# Shaping a nanobody against a Vibrionaceae thioredoxin family protein

An arginine stands out on this thioredoxin family protein from Vibrionaceae, offering a positive tip and a long, partly nonpolar stem. The site around it is mostly helical, with leucines, a valine and small polar residues.

Target sequence: MIRFLFLPLLLVSSMAAARPDNIYDPSRDAFSDYQNARISASSKHQNIFVIAGGNWCSYCYKFERNLKESALDLVIENNFILMKANFGDGNDNERFFSLFPEITIYPHIMIISPEGKLLESTVPSTESEFRGLLSKYAVTATSA

Starting nanobody: EVQLVESGGGLVQAGGSLRLSCVASGITLSDDLLAWYRQPPGNERDWVATILDDLTAYADSVKGRFTVSRDNAKNTLYLQMNSLEPEDTATYYCWDKDAKIWGQGTLVTVSS

The two are predicted to dock like this:
Amino acid sequence: MIRFLFLPLLLVSSMAAARPDNIYDPSRDAFSDYQNARISASSKHQNIFVIAGGNWCSYCYKFERNLKESALDLVIENNFILMKANFGDGNDNERFFSLFPEITIYPHIMIISPEGKLLESTVPSTESEFRGLLSKYAVTATSA
Amino acid sequence: EVQLVESGGGLVQAGGSLRLSCVASGITLSDDLLAWYRQPPGNERDWVATILDDLTAYADSVKGRFTVSRDNAKNTLYLQMNSLEPEDTATYYCWDKDAKIWGQGTLVTVSS
């Protein structure tokens, strides 16, 4: 007489939160990306918008979520050459970051002219102040 | 009684033009982040264009054919649609991100 013991299956909890997708690529060389961004910026007559951060950076995820929810990510992509510069996770991109003043707080924003001039270096601020930053440094594609 | 009311939709042949309007009441549009979205029949709502101050942004599928603009004196958002294609057939909605309000939509049908 075979006795089947049904042990209650304890479902391991719904603690499996959805893993956020990576928002930075540690395998990328930011110096090389910057050289390509300079070419695109010159061709399109647009400034370069750099967002420095990493996948370890919870405020970087919050910043990107806020940009998406406000549709400002789309405004940036259309009006600037967008470049994300990885720091950490085995790639500090020292060659790229040494071109500019030291960054110690992430996420960090730099706006750079096609000629390589640093126009702005700042941390994210209120949405109103951030909209003002975009309006100040955006250049139309046909602008001389 | 805050509302956005779209108008200017209709039937147009491929290659034609339409201008959509979105008139606001109960709010002022002048400083708001404003957008046009569209919902093709049986599909999800897609982003079309955004305007913030003098800055504009467009989906790749409409870039060069559509122009978003604003007339603050008339409290009105516009979408000029040129070189229309059958794939542009959709209900078009205006959106005010800051007021968190959608219009009711205007249907655009582009026939081949």

All structures here are computed, as is every verdict on whether binding rises, falls or holds. Each variant is compared with the incumbent, the best design so far. Mutations are always in the nanobody, and numbering is sequential along each chain rather than by an antibody scheme.

## CDR1 and CDR2 around target Arg131

The first variant changes leucine 33 to valine in CDR1, where the leucine rests against target Leu72 and Arg131. The modelled interaction gets weaker, and no reliable pose emerges. In this starting context, the interface may depend on leucine's longer reach.

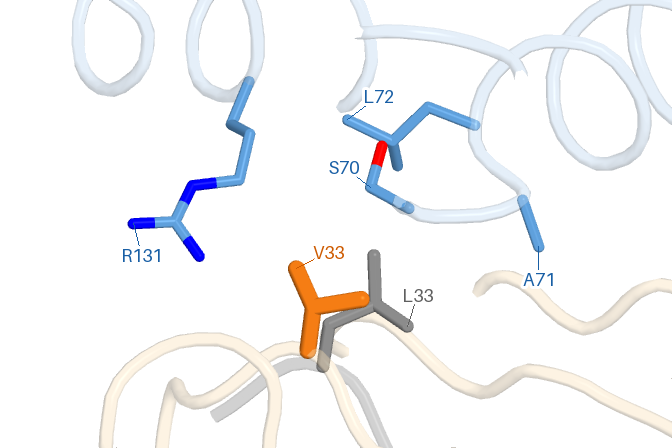
Leucine 33 to valine near target Leu72 and Arg131, with the old side chain gray, the new one orange and target residues blue. Here and below, any dashes link polar atoms that lie close in one sampled model; the discussion ignores those that don't recur across predictions.

Again from the start, a variant combines leucine 33 to tyrosine, leucine 55 to asparagine and alanine 57 to glycine. Leu55 lies against target Val75, Leu134 and Ala138, and Ala57 against Val75 and Asn78. By the model, this nanobody is far less likely to bind. Its placement is uncertain, and added bulk at 33, polarity at 55 or flexibility at 57 could each contribute.

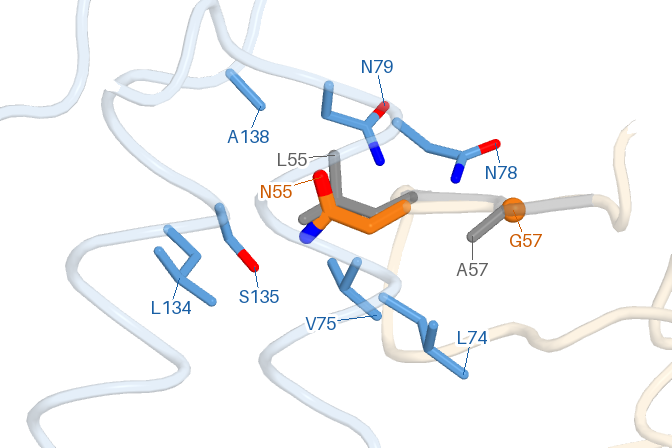
Leucine 55 to asparagine and alanine 57 to glycine, laid onto the earlier pose near target Val75, Asn78 and Leu134.

Leucine 52 to arginine replaces a CDR2 side chain that leans on target Arg131. The predicted effect is strongly negative, with no dependable pose. Repulsion between two neighboring positive charges is a plausible cause.

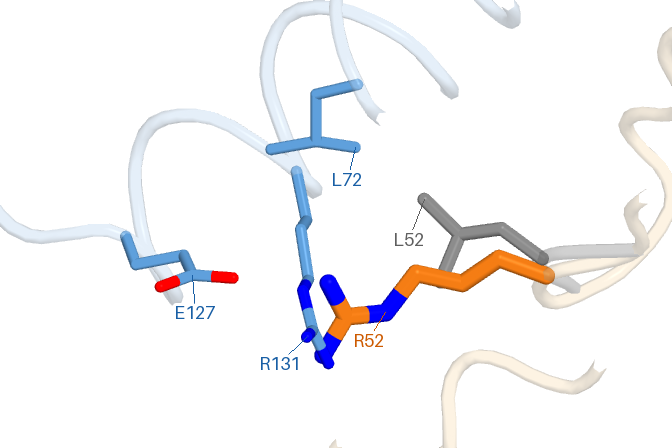
Leucine 52 to arginine, laid onto the earlier pose near target Leu72, Glu127 and Arg131.

Leucine 52 to alanine comes next, with aspartate 98 to tyrosine. Asp98, in CDR3, forms a salt bridge with target Arg131, though it also lies near the like-charged Glu127. The pair is computed to be highly unfavorable. The model cannot settle on a complex, perhaps because the arginine loses a nonpolar neighbor and a charge partner together.

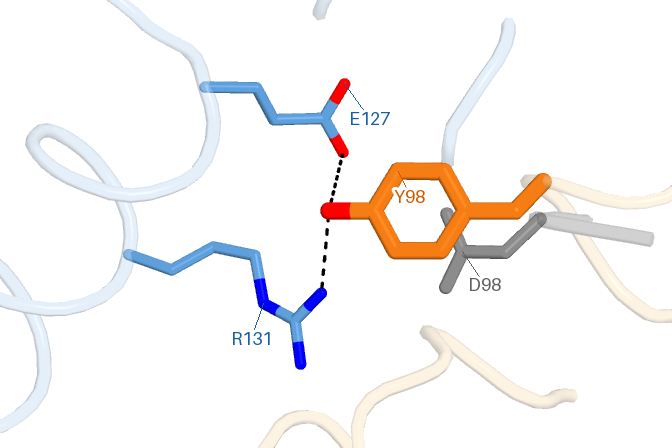
Aspartate 98 to tyrosine near target Glu127 and Arg131.

## CDR2 along target Ala71, Leu74 and Val75

Threonine 50 to valine alters a residue touching target Val75. This mutation is predicted to strengthen binding, and the variant becomes the incumbent. Val50 contacts target Ala71, while Leu55 gains target Asn79 and Ala57 gains target Leu74. Exchanging a hydroxyl for a methyl at nearly constant size probably suits this nonpolar patch.

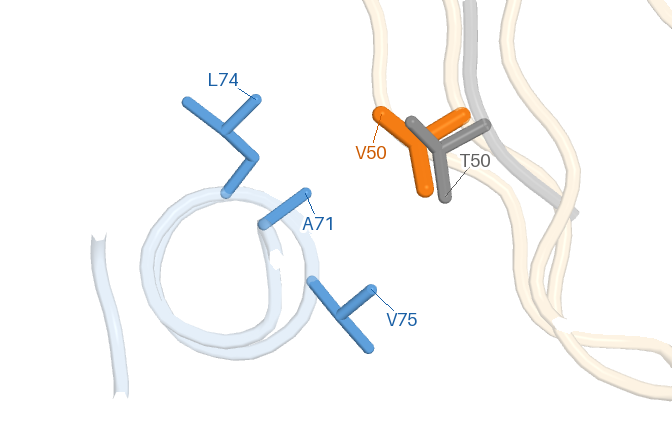
Threonine 50 to valine near target Ala71, Leu74 and Val75.

The following variant pairs aspartate 31 to asparagine with valine 50 to threonine. Asp31 only grazes target Arg131, and Val50 meets Ala71. The predicted effect is negative, so Val50 stays. Asn31 remains marginal, and Thr50 returns to target Val75. Since position 50 has already been tested alone, the restored hydroxyl is the likelier cause.

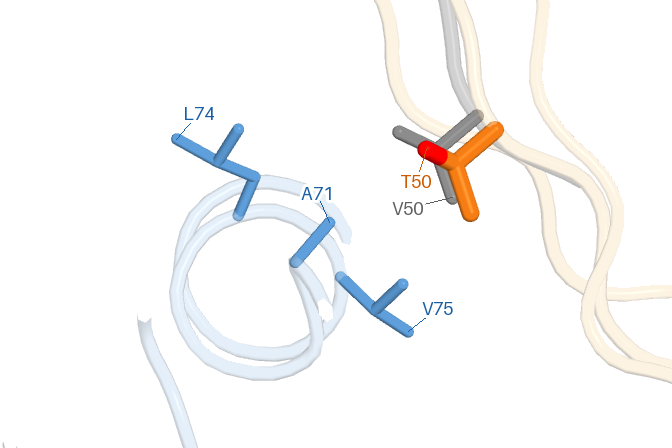
Valine 50 to threonine near target Ala71, Leu74 and Val75.

Alanine 57 to tyrosine puts a ring where a methyl group touches target Leu74 and Asn78. The modelled interaction gets much weaker, leaving no trustworthy pose. There is probably too little room against the helix for so large a side chain.

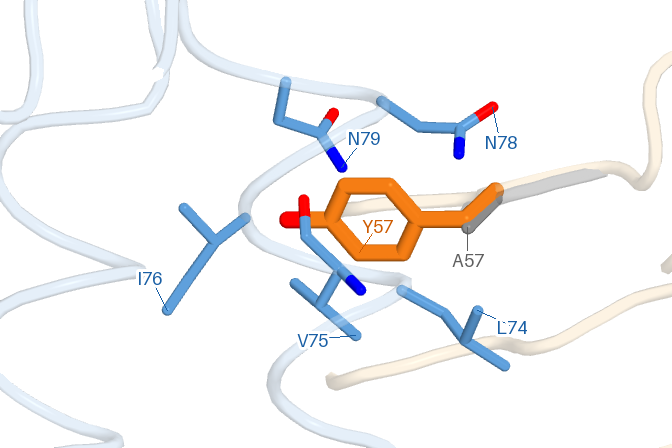
Alanine 57 to tyrosine, laid onto the earlier pose near target Leu74, Val75 and Asn78.

## Polar contacts at target Arg131, Ser135 and Asn78

Aspartate 98 to glutamate lengthens the salt-bridge partner of target Arg131 by one carbon. It is computed to be unfavorable. Glu98 holds no stable contact with the target, and Leu33 loses target Leu72. The charge is the same, so the bridge seems to depend on aspartate's geometry.

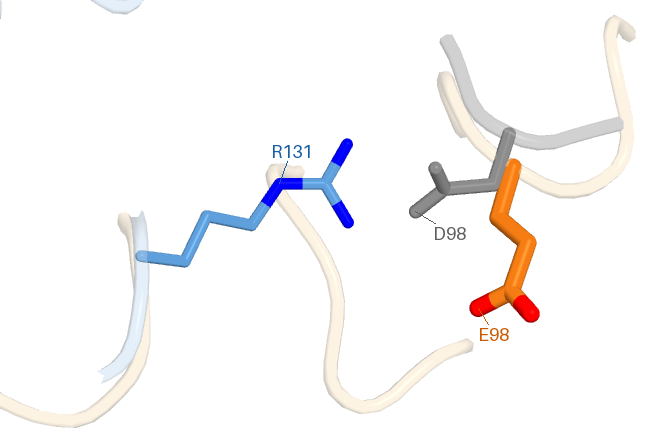
Aspartate 98 to glutamate beside target Arg131.

Another variant joins aspartate 53 to histidine, alanine 57 to valine and tyrosine 58 to isoleucine. Asp53 hydrogen-bonds to target Ser135, Ala57 touches Leu74 and Asn78, and Tyr58 makes a backbone hydrogen bond with Asn78. Together they are predicted to weaken binding. His53 keeps its hydrogen bond and Val57 adds target Val75, but Ile58 makes no lasting contact. The lost backbone bond may explain the decline, though no mutation is isolated.

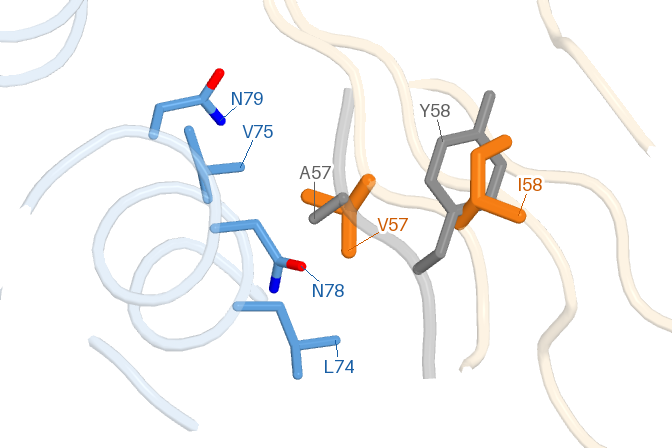
Alanine 57 to valine and tyrosine 58 to isoleucine near target Leu74, Val75 and Asn78.

## CDR2 between the helices

Valine 50 to tryptophan is tried with leucine 55 to tyrosine. Val50 sits against target Ala71, and Leu55 among Val75, Asn79, Leu134 and Ala138. The model rates this variant much less likely to bind and cannot place it reliably. Either aromatic side chain could crowd a space that held a compact aliphatic one.

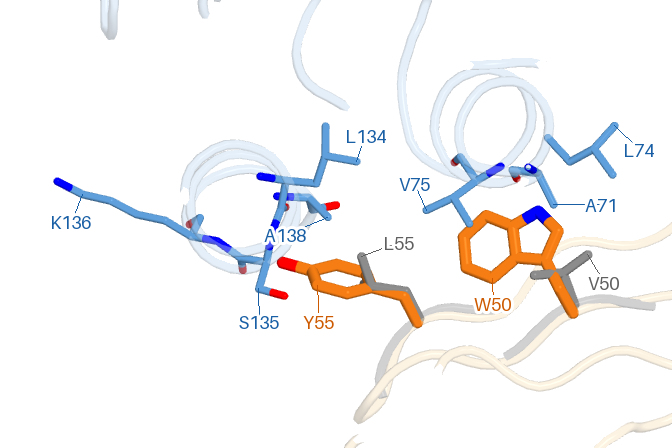
Valine 50 to tryptophan and leucine 55 to tyrosine, laid onto the earlier pose near target Ala71, Val75 and Leu134.

Leucine 52 to aspartate and leucine 55 to asparagine make two contacts polar, one at target Arg131 and one near Val75 and Leu134. The predicted effect is sharply negative, and the pose is unresolved. An acid might seem a natural partner for arginine, but the pair probably sacrifices too much nonpolar surface.

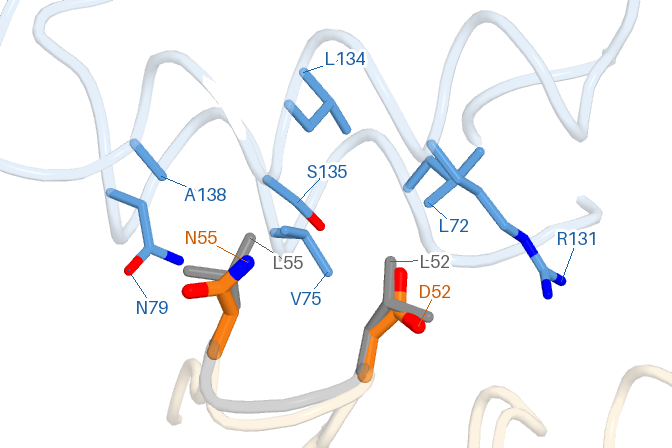
Leucine 52 to aspartate and leucine 55 to asparagine, laid onto the earlier pose near target Val75, Arg131 and Leu134.

Alanine 57 to proline and tyrosine 58 to histidine change adjacent residues that both meet target Asn78. They are predicted to weaken binding greatly, and no credible complex results. Proline may distort the backbone that hydrogen-bonds to the target, although the histidine could share responsibility.

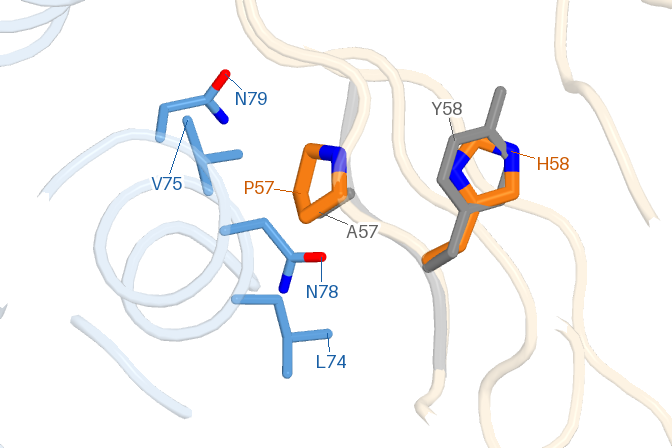
Alanine 57 to proline and tyrosine 58 to histidine, laid onto the earlier pose near target Leu74, Asn78 and Asn79.

Leucine 52 to methionine and leucine 55 to isoleucine revisit the contacts at target Arg131 and around Val75 and Leu134. The modelled interaction gets stronger, and both mutations enter the incumbent. Met52 reaches target Leu134 as well as Arg131, while Ile55 lies against target Asn79, Ser135 and Ala138. The pair seems to improve the fit by changing shape while staying hydrophobic.

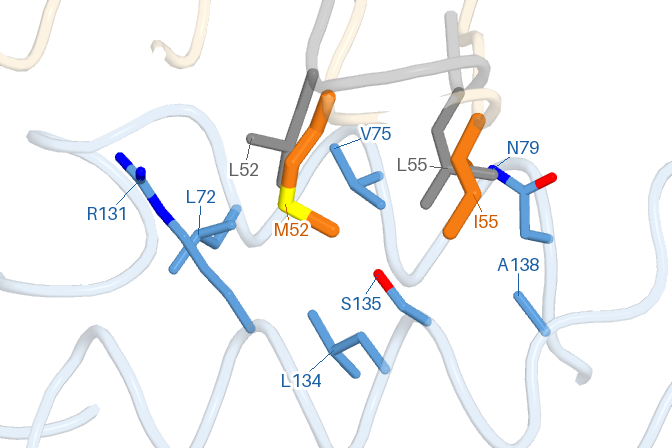
Leucine 52 to methionine and leucine 55 to isoleucine near target Asn79, Arg131, Leu134 and Ser135.

## Around target Ser70, Leu72 and Arg131

Leucine 29 to isoleucine accompanies leucine 33 to valine. Leu29 has no regular target contact, whereas Leu33 touches target Leu72 and Arg131. Predicted binding is essentially unchanged, and neither mutation is kept. Ile29 stays out of contact and Val33 retains only target Arg131, but Met52 gains target Val75 and the nanobody's Trp95 gains target Ala71. These contacts may offset the shorter side chain, suggesting that its cost depends on context.

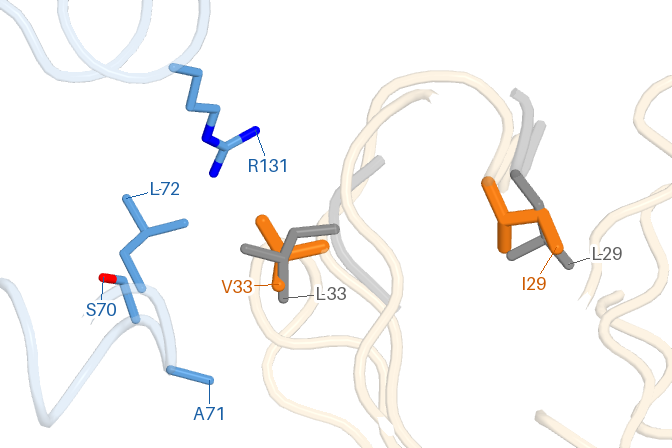
Leucine 29 to isoleucine and leucine 33 to valine, with target Ser70, Ala71, Leu72 and Arg131.

Leucine 33 to valine is also combined with aspartate 53 to methionine and lysine 97 to valine. Leu33 contacts target Leu72 and Arg131, and Asp53 hydrogen-bonds to Ser135. Lys97 touches target Ser70 and forms a salt bridge with Glu127, but sits near the positive Arg131. The combination is computed to be favorable and becomes the incumbent.

Val33 now only skims the target, while Met52 adds target Leu72 and Val75. Met53 lies along target Arg131 and Ser135, and Val97 against Ser70 and Ala71. Added nonpolar contact and relief of charge repulsion may outweigh the lost polar bonds, but the credit cannot be divided.

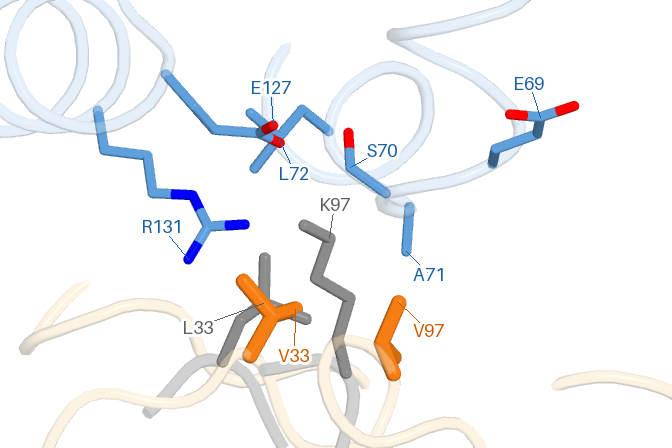
Leucine 33 to valine and lysine 97 to valine near target Ser70, Ala71, Glu127 and Arg131.

## The whole interface

This design is the best overall, carrying Val33, Val50, Met52, Met53, Ile55 and Val97. Its modelled interface is confident, and it is predicted to be far more likely to bind than the starting nanobody.

Final nanobody: EVQLVESGGGLVQAGGSLRLSCVASGITLSDDVLAWYRQPPGNERDWVAVIMMDITAYADSVKGRFTVSRDNAKNTLYLQMNSLEPEDTATYYCWDVDAKIWGQGTLVTVSS

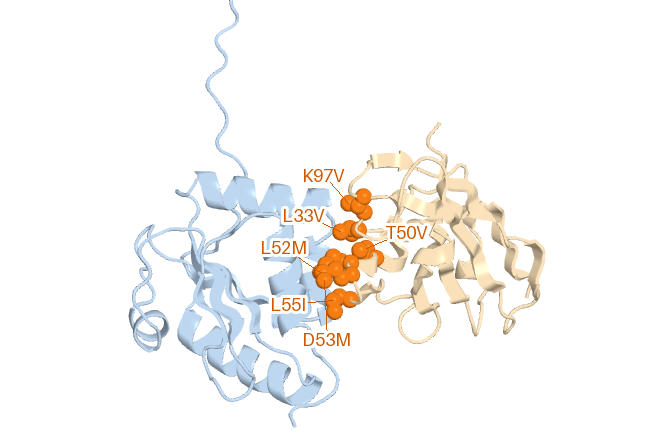
The final complex, with the target pale blue, the nanobody pale orange and side chains that differ from the start as orange spheres.

The predictions favor a largely hydrophobic CDR2: valine at 50 against target Ala71 and Leu74, flexible methionine at 52 spanning Leu72, Val75, Arg131 and Leu134, and a branched aliphatic residue at 55 near Val75 and Ala138. The nanobody's framework Trp47 also covers target Leu74. Methionine at 53 and valines at 33 and 97 are favored as a set.

Among polar contacts, the predictions favor keeping the short Asp98 opposite target Arg131, along with the backbone hydrogen bonds from Thr56 to target Asn79 and Tyr58 to target Asn78, with a small alanine between them. They disfavor arginine at 52, tyrosine at 57 and glutamate at 98. On the less direct evidence of combined mutations, it also seems best to avoid aromatic bulk at 50 and 55, polar replacements at 52 and 55, and proline at 57.